Interviewer: The surface under discussion is a patch of strands and adjoining loops on a DUF2917 domain-containing protein from Comamonas. The binder is an antibody Fv.

The target sequence is: MPLQAAGTVQALRIPKGRMAVLECQQGLLWLTQQDLLNDRFAEAGQRLHCPGPARLYLGAQGQAPALVRWVLLPPGSSTPA

The starting design is: VH: QVQLQESGPGLVKPSETLSVTCTVSGGSVSSGYQYWGWIRQPPGKGLEWIGSIFYRESTYYNPSLKSRVTISVDTSKNQFSLKLSSVTAADTAVYYCARSGSYYTRGGDKYFSQYFEHWGQGTLVTVSS VL: DIQMTQSPSTLSASVGDSVTITCRASQSVYIMLAWYQQKPGKAPKLLIYKASNLQSGVPSRFSGSGSGTEFTLTISSLQPDDFATYYCQQVFSLPWTFGQGTKLEIK

A model of the two together, with the target as the first chain:
């Protein structure tokens, strides 16, 4: 499920008990979460793991577009800590 | 724990190159997933972001200064430096170096701060005949 | 470039007052907005990150709100230590830009 992030910000809400996995396919993905000081970045081939509850904002770092795909894992799924 | 200290010439003549160096202690300028930035403030005026170095030593410059500015790293001295060419009186300012907050890992992901949490004390550079 | 405009430029107030400083962005910066405090002769100090989150060690009388293009910093029950200049900064799009500052003076 590709997501184009160039020049725009995509907002995602992750429900409690769910996990989103985002994969950067191209460019430099920038990810910010409202309640955290620090942000996350992913280069092509890297993945980010976002457990809920969370409000996320996704974009491309710099002027070049980023291509991102993501899935929301089924309820009861979790990544290792 | 990280500390930053600017050192600069104090006085620079018009048309010459302004050079300021930031010496880093309590951390490494080359190991970080942090932004290492230069910000300036003309006396009695506001803050202007000049540029920063980030991951893989990518350098980002304010377009208003990009033709005149260079930011570089000297890993052997644990320093990063600002050079600004062809200066005028408008370049008189306090020059600050700064670093973004600490990086950390949680759940297999790496977290980076974009917010400048650590600042040097600033050094005044005056451009005058 | 995203321009950040603060209002007012200067604000006079007394100890114990509550004040609000406004920051407007020329285009949406979503929540990517910080507030800094600066006292004379000192470097800026980060107060608020991501529009509304208090930096560690900052008193709870400071609060931030807003998203998109309109942001406010509120200081309730002003203390003598709060008389300083305040800057907003967007970190959404390069170049990162600051507001022109709001000087908070004792009345």
């Amino acid at each position: 499920m590709p997501l184009q992030a160039a020049g725009t910000v995509q907002a995602l809400r992750i429900p409690k008990g769910r996990m989103a996995v985002l994969e950067c396919q191209q460019g430099l993905l920038w990810l910010t979460q409202q309640d955290l000081l620090n942000d996350r970045f992913a280069e092509a081939g890297q993945r980010l793991h976002c457990p809920g509850p969370a409000r996320l904002y996704l974009g491309a770092q710099g002027q070049a577009p980023a291509l991102v795909r993501w899935v929301l894992l089924p309820p009861g799924s979790s990544t290792p800590a | 724990q990280v500390q930053l200290q600017e050192s600069g010439p104090g006085l620079v003549k018009p048309s010459e190159t302004l050079s300021v160096t930031c010496t880093v202690s309590g951390g490494s300028v080359s190991s970080g997933y942090q932004y290492w930035g230069w910000i300036r403030q003309p006396p009695g005026k506001g803050l202007e972001w000049i540029g920063s170095i980030f991951y893989r030593e990518s350098t980002y410059y304010n377009p208003s200064l990009k033709s005149r500015v260079t930011i570089s790293v000297d890993t052997s001295k644990n320093q990063f430096s600002l050079k600004l060419s062809s200066v005028t009186a408008a370049d008189t300012a306090v020059y600050y170096c700064a670093r973004s907050g600490s990086y950390y890992t949680r759940g297999g992901d790496k977290y980076f701060s974009q917010y400048f949490e650590h600042w040097g004390q600033g050094t005044l550079v005056t451009v005058s005949s | 470039d995203i321009q950040m405009t603060q209002s007012p430029s200067t604000l006079s107030a007394s100890v114990g007052d509550s004040v609000t400083i406004t920051c407007r962005a020329s285009q949406s910066v979503y929540i990517m907005l910080a507030w800094y405090q600066q006292k004379p002769g000192k470097a800026p100090k980060l107060l608020i990150y991501k529009a509304s989150n208090l930096q560690s060690g900052v008193p709870s009388r400071f609060s931030g709100s807003g998203s998109g293009t309109e942001f406010t910093l509120t200081i309730s029950s002003l203390q003598p230590d709060d008389f300083a200049t305040y800057y907003c900064q967007q970190v959404f799009s390069l170049p990162w830009t600051f507001g022109q500052g709001t000087k908070l003076e004792i009345k």

How should we read the results?

Designer: All structures and binding effects here are computed, and none is measured. HC and LC mark the antibody's heavy and light chains, each numbered sequentially, and unmarked residues are the target's. Each mutant is made from the best design so far and compared with it.

Interviewer: What does HC D109Y, in CDR-H3, do?

Designer: The starting design has no reliable pose, so the aspartate has no contacts to describe. The mutation is predicted to destabilize the complex and is dropped. The mutant's pose is also uncertain, leaving the cause open.

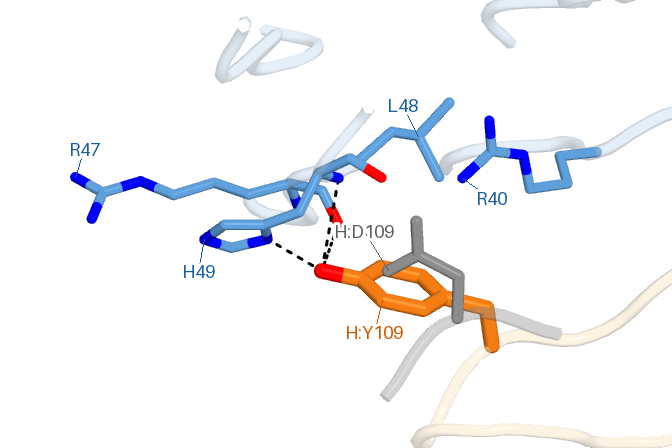
HC D109Y near R40, R47, L48 and H49, with the old side chain gray, the new one orange and target residues blue. Only one of the repeated predictions is pictured each time, with dashes for its possible hydrogen bonds; the text goes by what most predictions agree on, which may be fewer bonds.

Interviewer: And HC Q114K, in the same loop?

Designer: The glutamine's contacts are likewise unknown. This mutation is predicted to stabilize the complex, and it stays. A credible pose emerges, with the lysine grazing W30 and D39. Positive charge near that aspartate may help, though the contact is light.

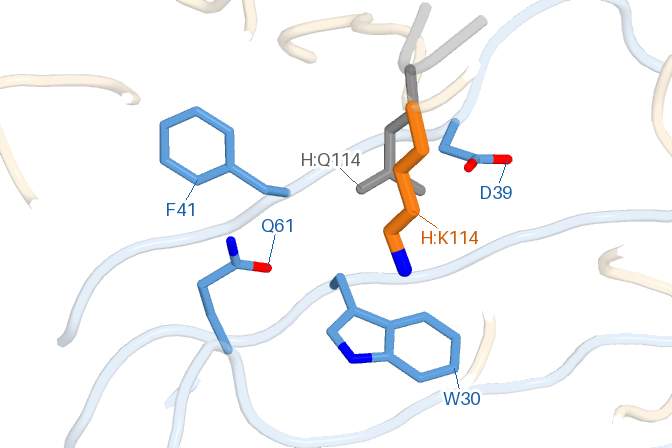
HC Q114K with W30, D39, F41 and Q61.

Interviewer: LC Y49L changes a framework tyrosine that rests against L37. What happens?

Designer: It is predicted to stabilize the complex and is carried forward. Leucine keeps the contact, and LC N53 now meets L37 too. Perhaps the smaller side chain lets that target loop settle closer.

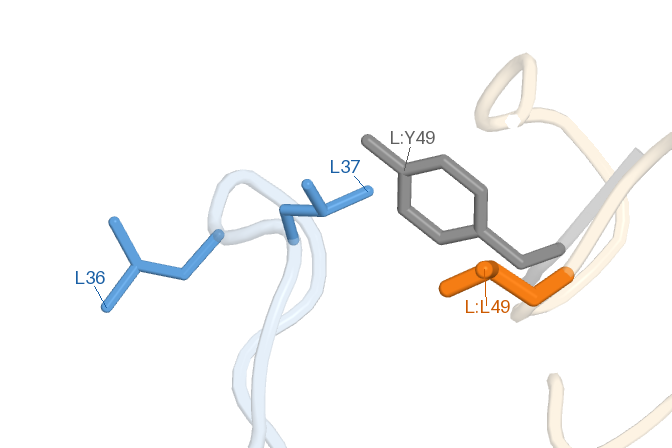
LC Y49L beside L36 and L37.

Interviewer: What about HC R56K/Y60S/D109E with LC S93Q?

Designer: In CDR-H2, HC R56 forms a salt bridge with E43 and HC Y60 touches G62. HC D109 pairs with R40 and lies against L48, while LC S93, in CDR-L3, brushes G7. The mutant is predicted to stabilize the complex greatly, so all four mutations stay.

HC E109 keeps both partners and adds hydrogen bonds to the side chain and backbone of H49. HC K56 and HC S60 have no lasting contacts here, LC Q93 skims A6 and G7, and LC I31 gains T32. Glutamate's extra reach is a plausible reason, but no mutation can be credited alone.

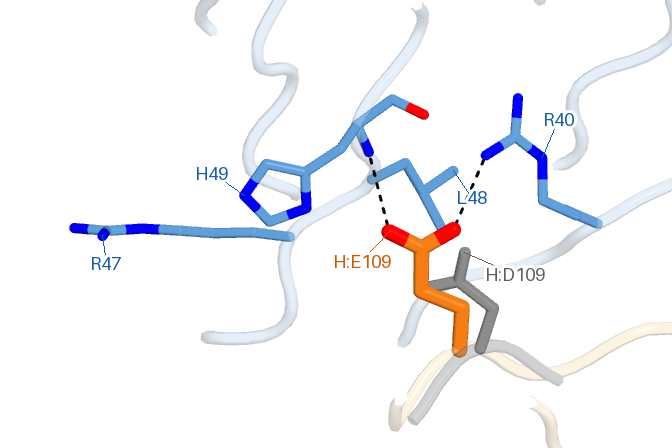
HC D109E with R40, R47, L48 and H49.

Interviewer: How does HC E109Y fare, replacing the glutamate that links R40, L48 and H49?

Designer: It is predicted to destabilize the complex severely. Tyrosine touches all three and still hydrogen-bonds to H49, but the R40 salt bridge disappears, as does the bond from HC K110 to Q46. Since tyrosine also loses to aspartate, negative charge seems to matter here.

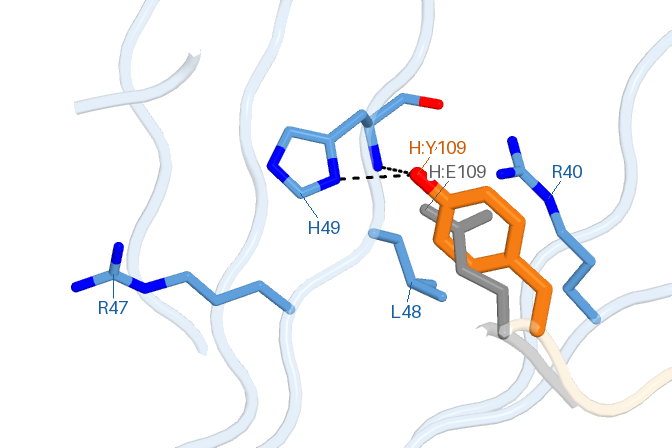
HC E109Y with R40, R47, L48 and H49.

Interviewer: What about LC K50F, in CDR-L2?

Designer: The lysine hydrogen-bonds to the backbone of Q33, L36 and N38, bonds to Q34 through its own backbone, and pairs with D39. The swap is predicted to destabilize the complex. Phenylalanine lies against T32, L37, N38 and D39, but a ring probably cannot replace an amino group that satisfies several oxygens.

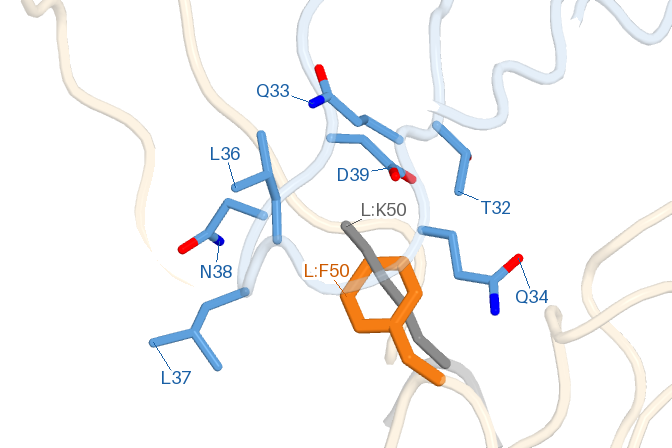
LC K50F among T32, Q33, Q34, L36, L37, N38 and D39.

Interviewer: LC L49Y puts tyrosine back where leucine meets L37. With what effect?

Designer: The reversal is predicted to destabilize the complex. Tyrosine still reaches L37, but HC K114 loses W30, LC I31 loses T32, and LC K50 loses its bond to Q33. Both directions favor leucine, suggesting that the ring disturbs the surrounding fit.

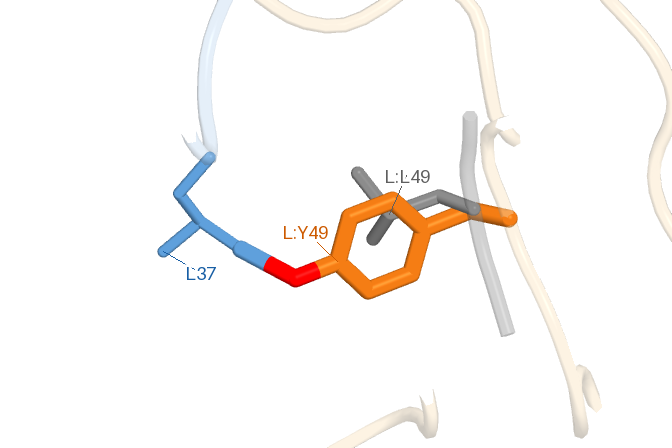
LC L49Y beside L37.

Interviewer: Take HC Y35W/E57I/Y115F with LC Q93N.

Designer: HC Y35, in CDR-H1, hydrogen-bonds to Q61, and HC E57 has no steady partner. HC Y115 brushes D39, and LC Q93 brushes A6 and G7. Together the mutations are predicted to destabilize the complex. HC I57 gains L28, but HC W35 only grazes Q61, the other two lose contact, and HC Y33 loses its bond to E43. The lost hydrogen bonds may outweigh the new packing, though the blame cannot be divided.

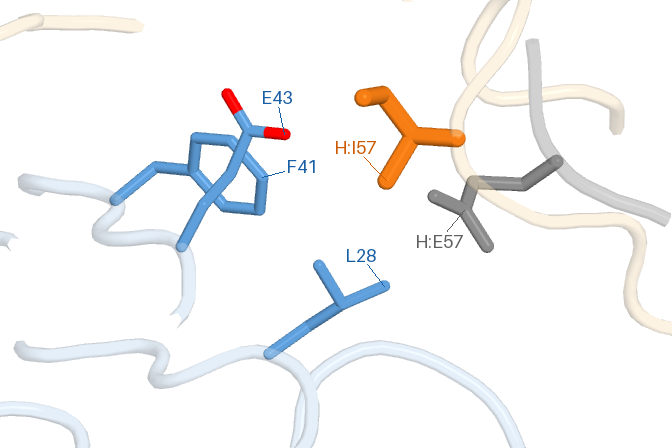
HC E57I with L28, F41 and E43.

Interviewer: And LC Y30F, where a CDR-L1 tyrosine sits against V9 and Y57?

Designer: It is predicted to leave the complex about as stable, so tyrosine stays. Phenylalanine makes the same contacts, implying that the hydroxyl adds little.

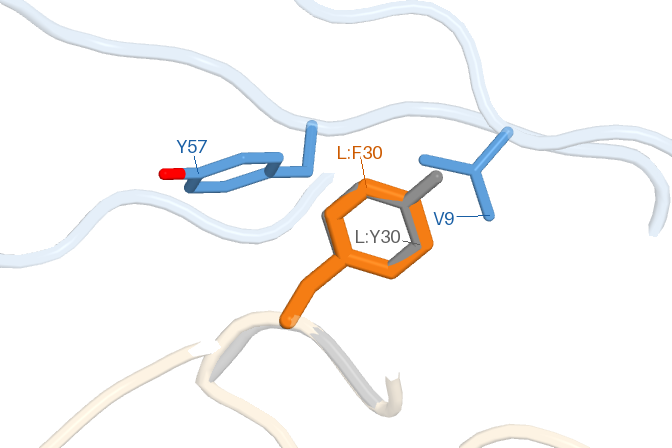
LC Y30F with V9 and Y57.

Interviewer: HC S113G removes a CDR-H3 side chain that only skims N38. Does that matter?

Designer: It is predicted to destabilize the complex. Glycine skims N38 too, and LC I31 loses T32. Those contacts explain little, although glycine may make the loop too flexible.

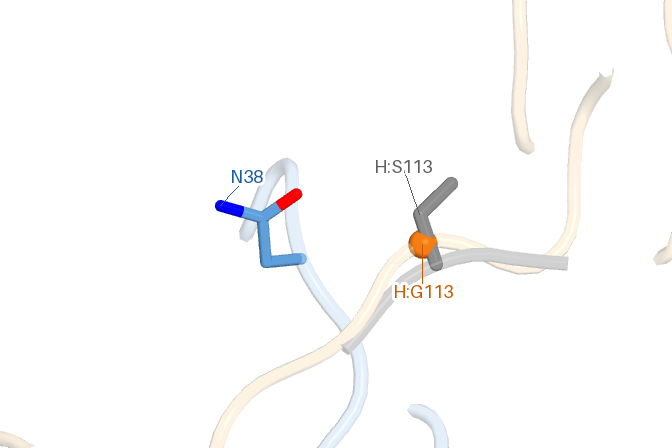
HC S113G beside N38.

Interviewer: What of HC F54H, at a CDR-H2 ring nestled against F41 and Q61?

Designer: The prediction is that it strongly destabilizes the complex, and no dependable pose remains. Histidine is smaller and more polar, so it probably covers the hydrophobic F41 poorly.

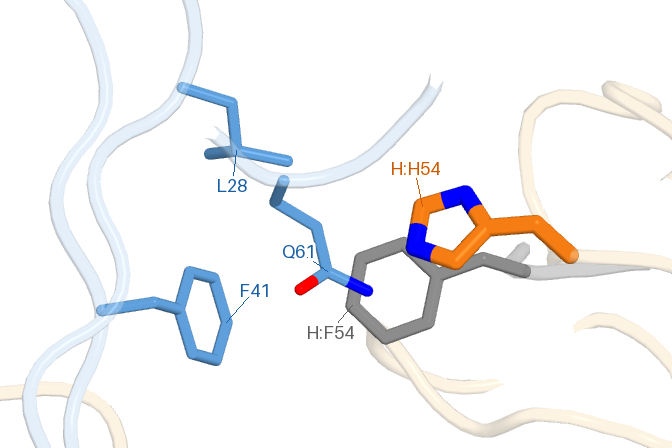
HC F54H with L28, F41 and Q61.

Interviewer: How about HC S102N/Y104D/Y111N with LC Q93M?

Designer: All three CDR-H3 residues touch N38, HC S102 only lightly, and HC Y111 also covers R40. LC Q93 grazes A6 and G7. This set is predicted to destabilize the complex sharply. HC N102 loses contact, HC D104 just brushes N38, and HC N111 keeps N38 but loses R40. LC M93 changes little, while HC E109 loses a bond to H49. Removing two broad rings is a likely cause, though neither is tested alone.

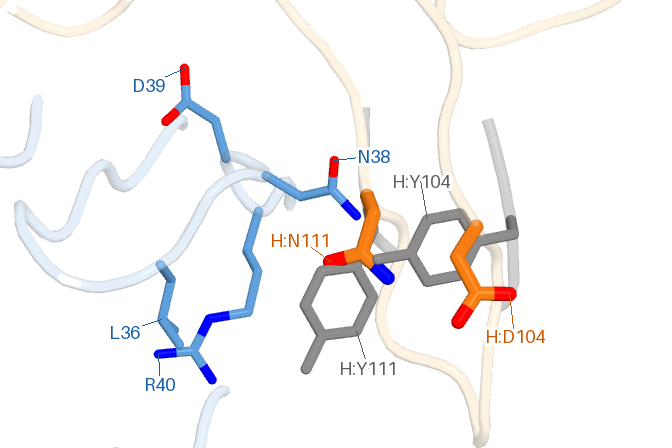
HC Y111N/Y104D with L36, N38, D39 and R40.

Interviewer: LC S52W replaces a CDR-L2 serine hydrogen-bonded to Q34. What follows?

Designer: Predicted stability is essentially unchanged, and serine stays. Tryptophan leans on Q34, apparently trading a hydrogen bond for packing of similar worth.

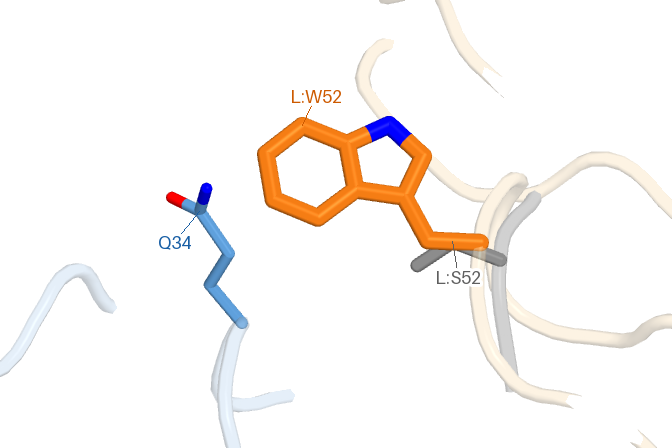
LC S52W beside Q34.

Interviewer: And LC I31D, where a CDR-L1 isoleucine contacts T32, Q33, Q34 and Y57?

Designer: It is predicted to stabilize the complex and joins the best design so far. Aspartate merely grazes D35, so local contacts don't explain the gain. Elsewhere, HC Y55 meets F41, HC S58 bonds to the Q61 backbone, and HC T59 pairs backbones with Q63. The HC Y33 bond to E43, the LC K50 bond to N38 and the LC Y30 contact with V9 are lost. The antibody may shift to seat CDR-H2 better.

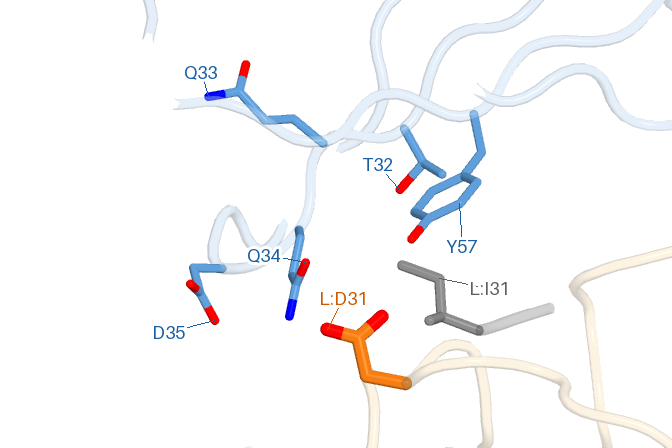
LC I31D with T32, Q33, Q34, D35 and Y57.

Interviewer: What happens with HC T59R/F112S and LC Y30T/L94F?

Designer: HC T59 has that backbone bond to Q63. HC F112, in CDR-H3, touches W30, D39, R40 and F41, and pairs backbones with D39. LC Y30 rests on Y57, and LC L94 skims A5, A6 and G7. The combination is predicted to destabilize the complex.

HC S112 retains only F41 and the backbone bond, while HC R59 just brushes G62 and Q63. LC T30 keeps Y57, and LC F94 finds G62. Losing the central ring could be costly, but the other mutations cloud that reading.

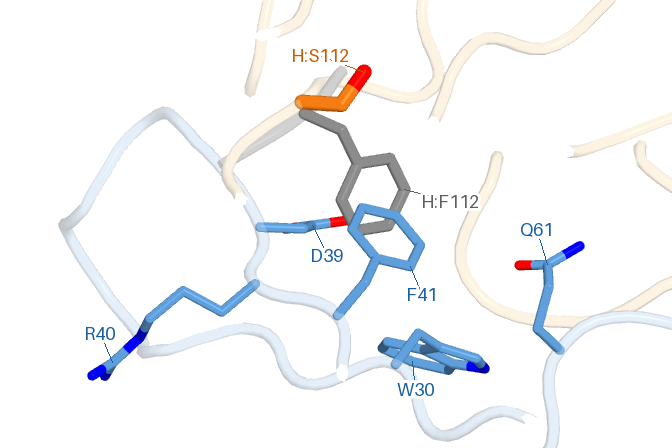
HC F112S with W30, D39, R40, F41 and Q61.

Interviewer: And HC K110S, also in CDR-H3?

Designer: The lysine lies along F41, pairs backbones with it and hydrogen-bonds to Q46. Shortening it is predicted to destabilize the complex. Serine keeps only the backbone bond, and HC K114 loses its salt bridge to D39. Length seems necessary to cover F41 and reach Q46.

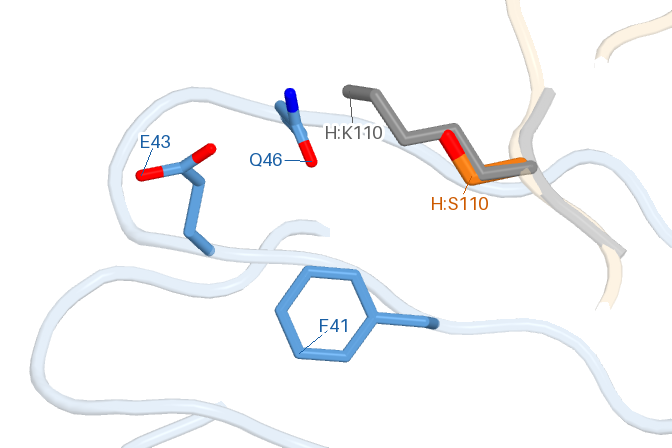
HC K110S with F41, E43 and Q46.

Interviewer: What about HC T59Y/F112W/S113T with LC F92W?

Designer: HC T59 bonds to Q63, HC F112 spans W30 and D39 through F41, HC S113 brushes N38, and LC F92, in CDR-L3, touches V9. The mutant is predicted to destabilize the complex greatly and has no trustworthy pose. Every replacement is larger, so crowding is plausible, but no single culprit can be named.

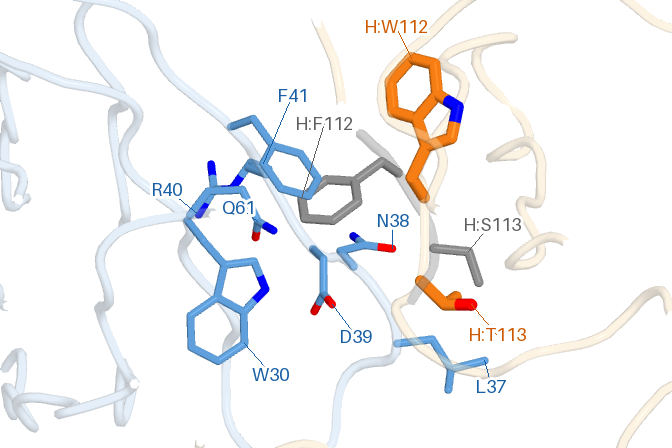
HC F112W/S113T with W30, L37, N38, D39, R40, F41 and Q61.

Interviewer: Which design is best overall?

Designer: The one carrying HC R56K/Y60S/D109E/Q114K and LC I31D/Y49L/S93Q. It has a confident modelled interface and is predicted to form a far more stable complex than the starting design.

Its sequence is: VH: QVQLQESGPGLVKPSETLSVTCTVSGGSVSSGYQYWGWIRQPPGKGLEWIGSIFYKESTSYNPSLKSRVTISVDTSKNQFSLKLSSVTAADTAVYYCARSGSYYTRGGEKYFSKYFEHWGQGTLVTVSS VL: DIQMTQSPSTLSASVGDSVTITCRASQSVYDMLAWYQQKPGKAPKLLILKASNLQSGVPSRFSGSGSGTEFTLTISSLQPDDFATYYCQQVFQLPWTFGQGTKLEIK

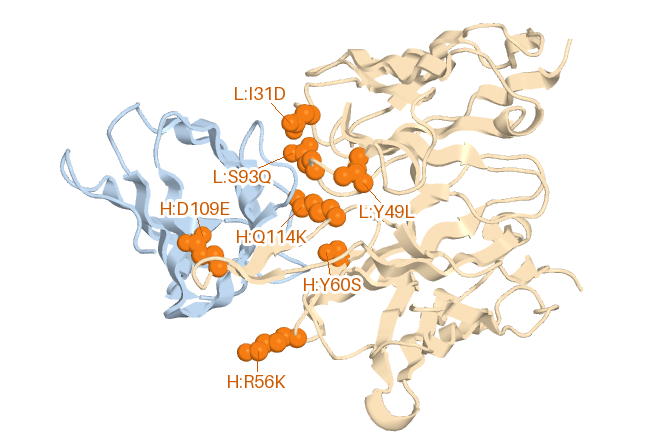
The whole final complex, with the target pale blue, the binder pale orange and side chains that differ from the start as orange spheres.

Interviewer: So what does this target want from a binder?

Designer: The predictions favor a CDR-H3 that pairs backbones with D39 and F41 and complements the nearby charges. That means glutamate at HC 109 for R40 and H49, lysine at HC 114 for D39, and a long lysine at HC 110 for F41 and Q46. They favor phenylalanine at HC 54 against F41 and, less certainly, the rings at HC 104, 111 and 112 over N38, R40 and W30.

On the light chain, they favor leucine at LC 49 against L37, lysine at LC 50 for the target's loop backbone, and aspartate over isoleucine at LC 31. LC 30 accepts tyrosine or phenylalanine, and LC 52 serine or tryptophan.

They argue against rings at HC 109, LC 49 and LC 50, histidine at HC 54, glycine at HC 113, and shrinking or enlarging several interface side chains at once.